The target is the thiosulfate sulfurtransferase GlpE from Usitatibacter.

Target sequence: MANAPVVREIPATELKAMFDRGETFELIDVRTRAERSIAEIHGSRLLDQGSYDALTQLDHDTPLVFTCHHGERSRQAAQHFAQLGFENVSNVSDGIDGWSLSVDPGVRRY

Starting minibinder: MPNPRFSSREEAVAEMERQMRKYGVSREASELIMFRVKLFADEAGDDSEEGLSFYYRFFRRLLQRHLRRRRRRQ

The two are predicted to dock like this:
């Protein structure tokens, strides 16, 4: 049985570097709507049933980056999309908490 | 067709997992199904008995679709 592509684990500082280099990717926030109302990473989209359907229609070479609060929920989402056939999937291993601490202190911690 | 009643998300998930084992759903397919169920439940945000019943019915639709697709591939 063939294994899904490996999900890359990246720190929030690498996500910042990807933005700074002008890389094209989908940044997906897998937290709840309530959590997103507290704080969010600019340029991210919330994963819900509608955005899930939209993402599954993308070409499988589309770069996807997943984030949540600390990286655990988003790792599961990243693995899910890798199993669907996406070839370029990354998880922000320290989540929005790491983004707040290391990149943008204006993003509220909770 | 029985419509089980759940008092917690944990109870509902346990029953969904039991059914997937009953029908021989692989671990990988079970994870795919449960991802969609969790996304649905998180979006709805209602863990009352009625809300859990909705999550269970959504799970049942996904399970039946999986079993139909598996049959065609065999």
């Amino acid at each position: 049985m063939a294994n899904a592509p490996v999900v890359r684990e990246i720190p929030a500082t690498e996500l910042k570097a990807m933005f700074d280099r002008g890389e094209t990717f989908e940044l997906i926030d897998v937290r709840t709507r309530a959590e997103r109302s507290i704080a969010e990473i600019h340029g991210s989209r919330l994963l819900d049933q509608g955005s899930y359907d939209a993402l599954t229609q993308l070409d499988h070479d589309t770069p996807l980056v997943f984030t949540c609060h600390h990286g655990e929920r988003s790792r599961q989402a990243a693995q899910h999309f890798a199993q669907l056939g996406f070839e370029n999937v990354s998880n922000v291993s320290d989540g929005i908490d790491g983004w707040s601490l290391s990149v943008d202190p204006g993003v509220r911690r909770y | 067709m029985p419509n089980p009643r759940f008092s917690s998300r944990e109870e509902a998930v346990a029953e969904m997992e039991r059914q997937m084992r009953k029908y021989g759903v692989s671990r990988e397919a079970s994870e795919l199904i449960m991802f969609r169920v969790k996304l649905f439940a998180d979006e709805a945000g209602d863990d009352s008995e009625e809300g859990l019943s909705f999550y269970y019915r959504f799970f049942r639709r996904l399970l039946q679709r999986h079993l139909r697709r598996r049959r065609r591939r065999q």

All structures here are computed, so read every effect on binding as a prediction rather than a measurement.

## Mutant 1: L32H and K38H

With L32H and K38H, both in the binder's second helix, the mutant comes out ahead in the prediction. The starting binder has no reliable placement, but now its His32 hydrogen-bonds to target Tyr52 and rests against Thr56 and Leu84. His38 makes no lasting contact, so His32 is the likelier contributor. This becomes the working design.

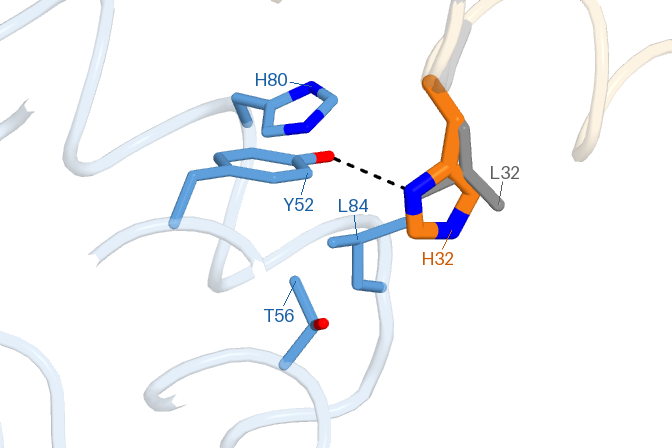
L32H near target Tyr52, Thr56 and Leu84, with the old binder overlaid on the new pose (old side chain gray, new orange, target blue). The close-ups each come from a single predicted structure, whose polar contacts are dashed; the description keeps to bonds found in a majority of the models.

## Mutant 2: E31S and F35M

E31S plus F35M comes out behind in the prediction. Ser31 hydrogen-bonds to target Gln76 and Gln83, where glutamate only grazed the surface, and Met35 keeps phenylalanine's contacts with target Leu47, Tyr52, Ala77 and His80. However, the binder shifts, breaking the hydrogen bonds from its His32 to target Tyr52 and its Arg36 backbone to target Gln49. The new contacts apparently cannot compensate.

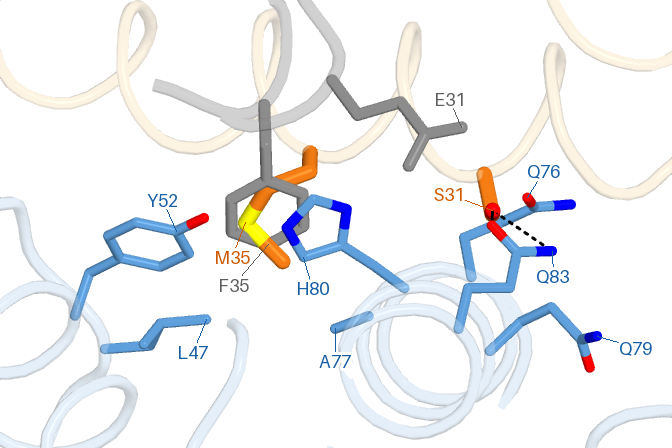
F35M and E31S beside target Leu47, Tyr52, Gln76, His80 and Gln83.

## Mutant 3: E31K and F54G

The pairing of E31K and F54G comes out ahead in the prediction, and both swaps are kept. Lys31 only brushes target His80 and Gln83, as glutamate did, and position 54 in the third helix stays off the interface. Binder Glu43 gains contact with target Arg33 while His32 loses some with Tyr52, which does not clearly explain the gain.

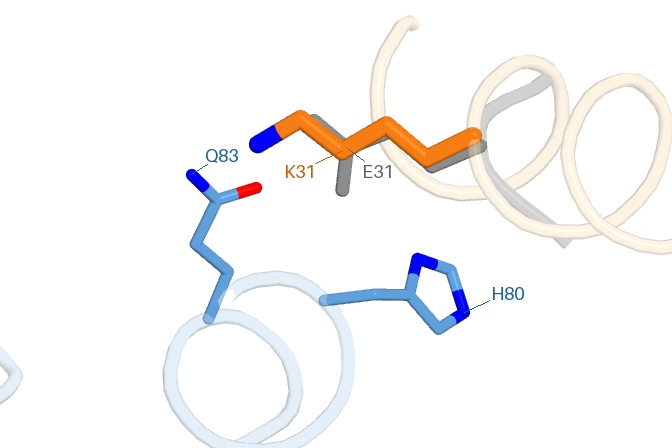
E31K beside target His80 and Gln83.

## Mutant 4: F35Y and E43R

F35Y with E43R falls far behind in the prediction. Tyr35 keeps phenylalanine's neighbors, but its hydroxyl may be unwelcome in this largely nonpolar patch. Arg43 trades glutamate's hold on target Arg33 for hydrogen bonds to the backbone of Val30, Arg31 and Leu47, bringing positive charge near the target's arginines. Either swap could be responsible.

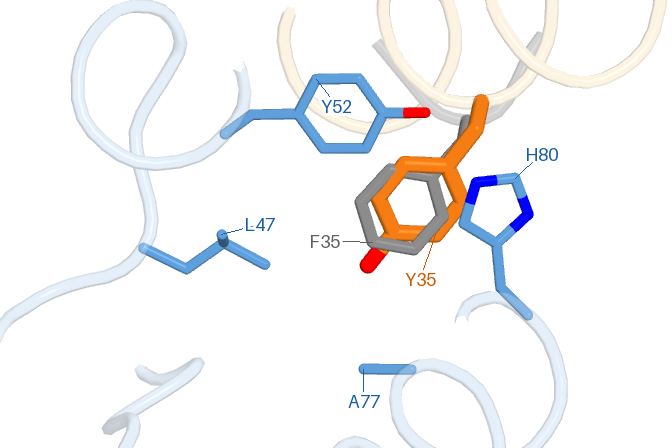
F35Y among target Leu47, Tyr52, Ala77 and His80.

## Mutant 5: F35Y and E43Q

Combining F35Y with E43Q also leaves the mutant far behind in the prediction. The binder shifts, Tyr35 loses target Leu47, and His32 loses its hydrogen bond to target Tyr52. Gln43 leaves target Arg33 for the Leu47 backbone. Suspicion falls on the tyrosine shared with mutant 4, though it is not isolated.

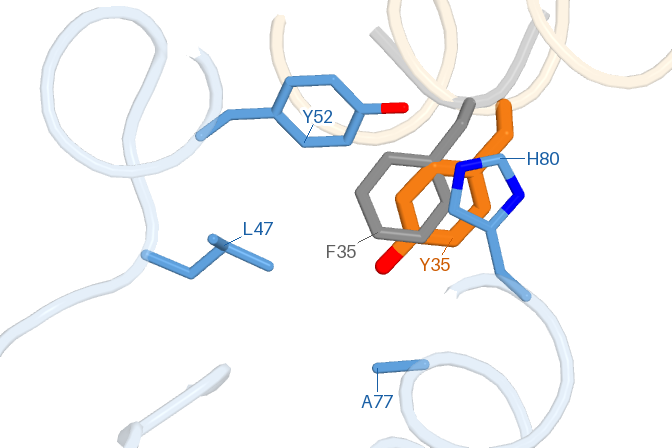
F35Y with target Leu47, Tyr52, Ala77 and His80.

## Mutant 6: L39N and F58Y

In the prediction, L39N with F58Y comes out far behind, and the binder has no dependable placement. Its Leu39 had rested on target Leu47, and its Phe58, in the third helix, against Gln49. Both swaps add polarity, and asparagine seems a poor partner for a leucine.

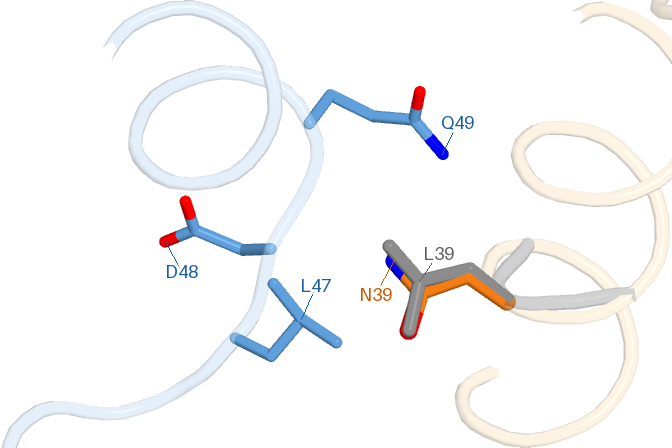
L39N, overlaid on the earlier pose, near target Leu47, Asp48 and Gln49.

## Mutant 7: H32T and E43Q

H32T and E43Q come out about level in the prediction, so the working design stays. The binder's threonine touches target His80 and gives up the Tyr52 hydrogen bond, which is evidently dispensable here. Gln43 retains the backbone bond to target Arg33. This tolerance of glutamine strengthens the case against Tyr35.

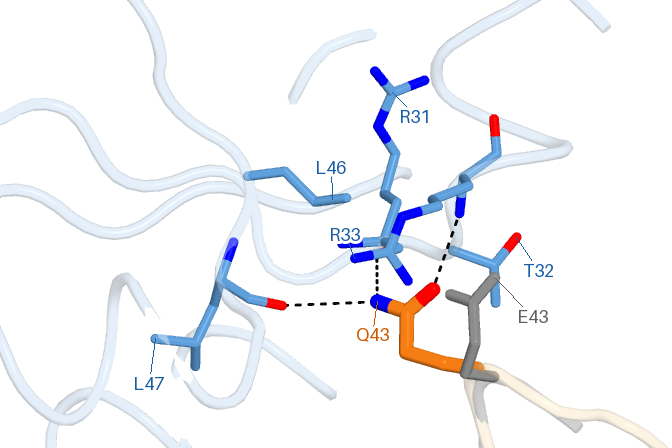
E43Q beside target Arg31, Thr32, Arg33 and Leu47.

## Mutant 8: L39A and D42Y

L39A together with D42Y lands far behind in the prediction. No trustworthy complex emerges. Alanine probably cannot reach target Leu47 as Leu39 did, while tyrosine adds bulk where Asp42 merely skimmed target Thr32. Their effects cannot be separated.

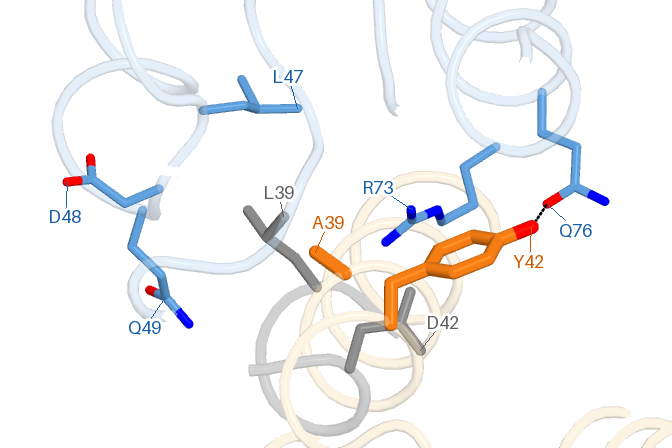
L39A and D42Y near target Leu47, Gln49, Arg73 and Gln76.

## Mutant 9: K31A and E43D

The prediction puts K31A with E43D roughly even with the working design, and neither is adopted. Ala31 still grazes target His80, suggesting that lysine contributes little there. Asp43 keeps the backbone hydrogen bond to target Arg33 and adds a salt bridge to it, without net benefit.

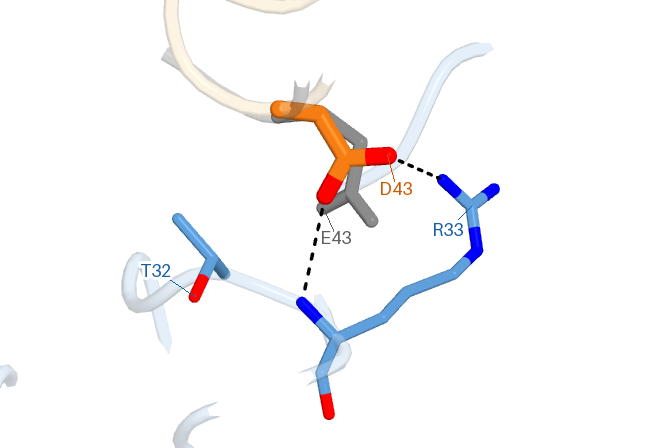
E43D beside target Thr32 and Arg33.

## Mutant 10: R36S and E43S

R36S and E43S put the mutant far behind in the prediction, with its placement uncertain. Binder Arg36 had hydrogen-bonded to target Gln49, lain against Tyr52 and formed a salt bridge with Asp53. Serine lacks that reach and charge, and at position 43 it may also fall short of the target's Thr32 and Arg33.

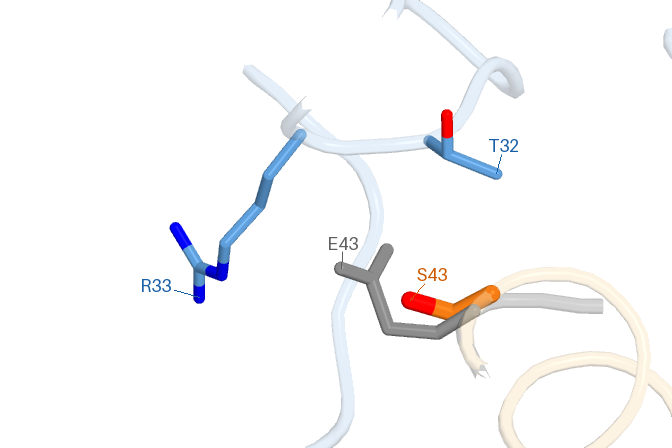
E43S, overlaid on the earlier pose, near target Thr32 and Arg33.

## Mutant 11: D42L

D42L alone comes out ahead in the prediction and joins the working design. Where aspartate hardly met target Thr32, Leu42 leans against Arg73, and binder Leu39 now also reaches target Tyr52. Arginine has a nonpolar stem beneath its charged tip, which may explain why leucine suits this spot.

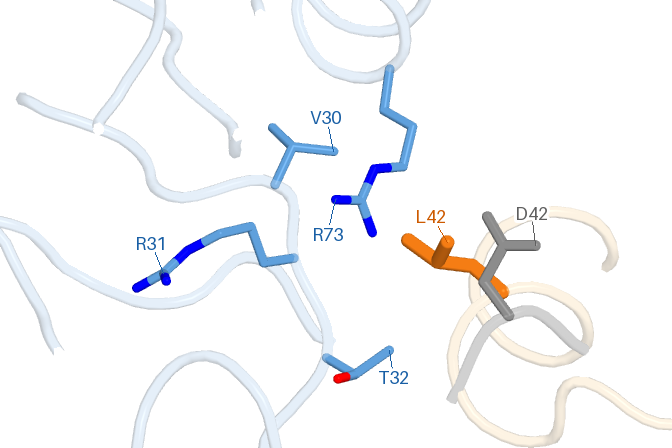
D42L near target Val30, Arg31, Thr32 and Arg73.

## Mutant 12: R36Q and L39Y

Carrying R36Q and L39Y, the mutant comes out far behind in the prediction. The binder finds no convincing position. Glutamine cannot reproduce Arg36's salt bridge with target Asp53, and tyrosine may be too large for Leu39's place against target Leu47 and Tyr52.

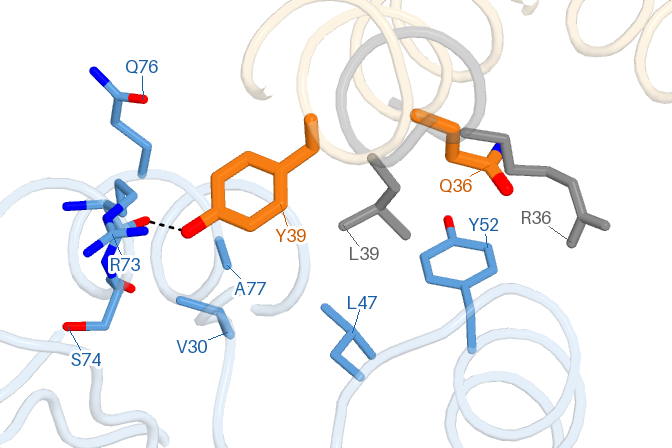
L39Y and R36Q near target Val30, Leu47, Tyr52, Arg73 and Ala77.

## Mutant 13: M20L and E28L

M20L with E28L moves ahead in the prediction, and both are carried forward. Position 20, in the first helix, stays clear of the target, while Leu28 gains a faint touch on target Leu84. That explains little, though leucine might also steady the binder's helices.

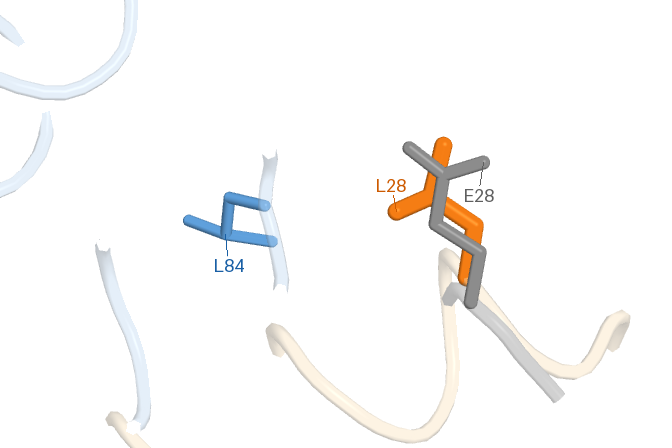
E28L beside target Leu84.

## Mutant 14: H32L

Restoring the original leucine with H32L comes out far behind in the prediction. The binder sits differently, with Leu32 against target Glu72, Arg73 and Gln76 instead of Tyr52, Thr56 and Leu84. This single swap supports His32's role in mutant 1. Since threonine was tolerated, a polar side chain here may help set the orientation.

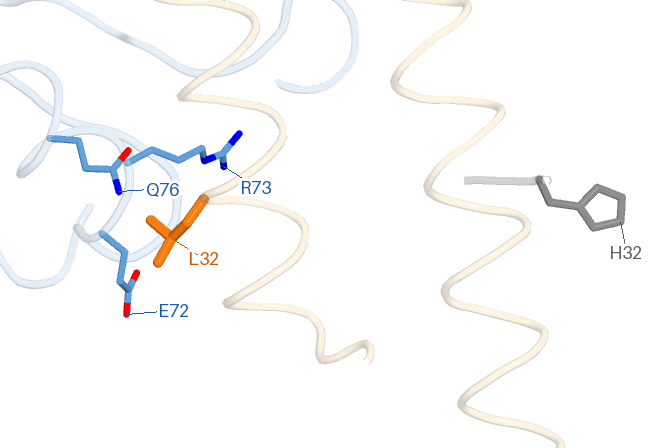
H32L near target Glu72, Arg73 and Gln76, with the old binder overlaid on the new pose.

## Mutant 15: L39F and E43Q

L39F plus E43Q ends up far behind in the prediction. Phe39 leaves target Leu47 and Tyr52 for Val30, Arg73 and Ala77, and Gln43 moves from target Arg33 toward Arg73. Binder Leu42 loses Arg73, and Arg36 loosens its hold on target Gln49. Because E43Q was tolerated in mutant 7, the bulky ring is the likelier cause.

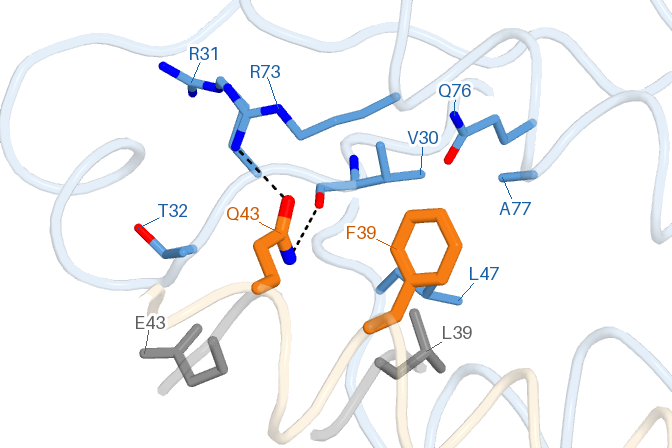
L39F and E43Q near target Val30, Thr32, Leu47, Arg73 and Ala77.

## Mutant 16: K31F and R36K

With K31F and R36K, the mutant is far behind in the prediction and cannot be placed reliably. Lysine keeps Arg36's charge but lacks the broad hydrogen-bonding head that suited target Gln49 and Asp53. Phe31 could also crowd target His80 and Gln83, so the cause remains uncertain.

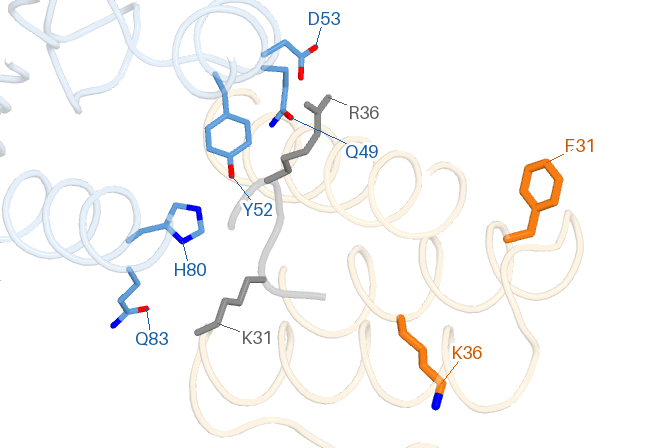
R36K and K31F, overlaid on the earlier pose, near target Gln49, Tyr52, Asp53, His80 and Gln83.

## What GlpE wants from a binder

The best design is mutant 13, carrying M20L, E28L, E31K, L32H, K38H, D42L and F54G. It comes out far ahead of the start in the prediction, with a confidently modeled interface.

Final sequence: MPNPRFSSREEAVAEMERQLRKYGVSRLASKHIMFRVHLFALEAGDDSEEGLSGYYRFFRRLLQRHLRRRRRRQ

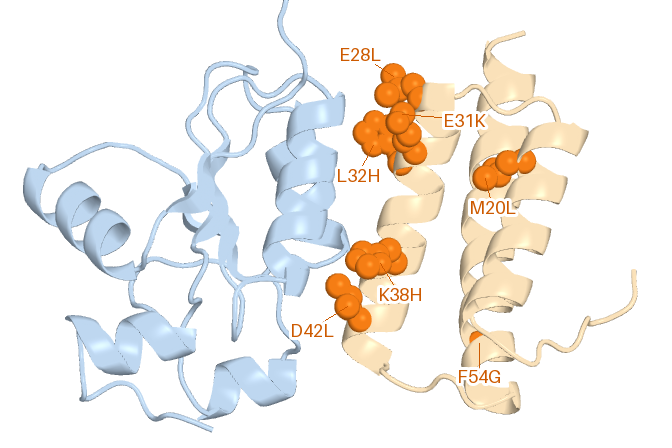
The final complex, with the target pale blue, the binder pale orange and side chains changed from the start as orange spheres.

The predictions favor an interface carried by the binder's second helix, with the third helix's Phe58 supporting it at target Gln49. At its center, Phe35 and Leu39 cover target Leu47 and Tyr52, and Leu42 lies along Arg73. Around them, the predictions favor arginine at 36 for target Gln49 and Asp53, histidine or perhaps threonine at 32, and glutamate, aspartate or glutamine at 43 to meet the target's Arg33 backbone.

They disfavor leucine at 32. Methionine or tyrosine at 35, any tested replacement of Arg36, and smaller, polar or aromatic residues at 39 also look best avoided, although each was tried only alongside another swap.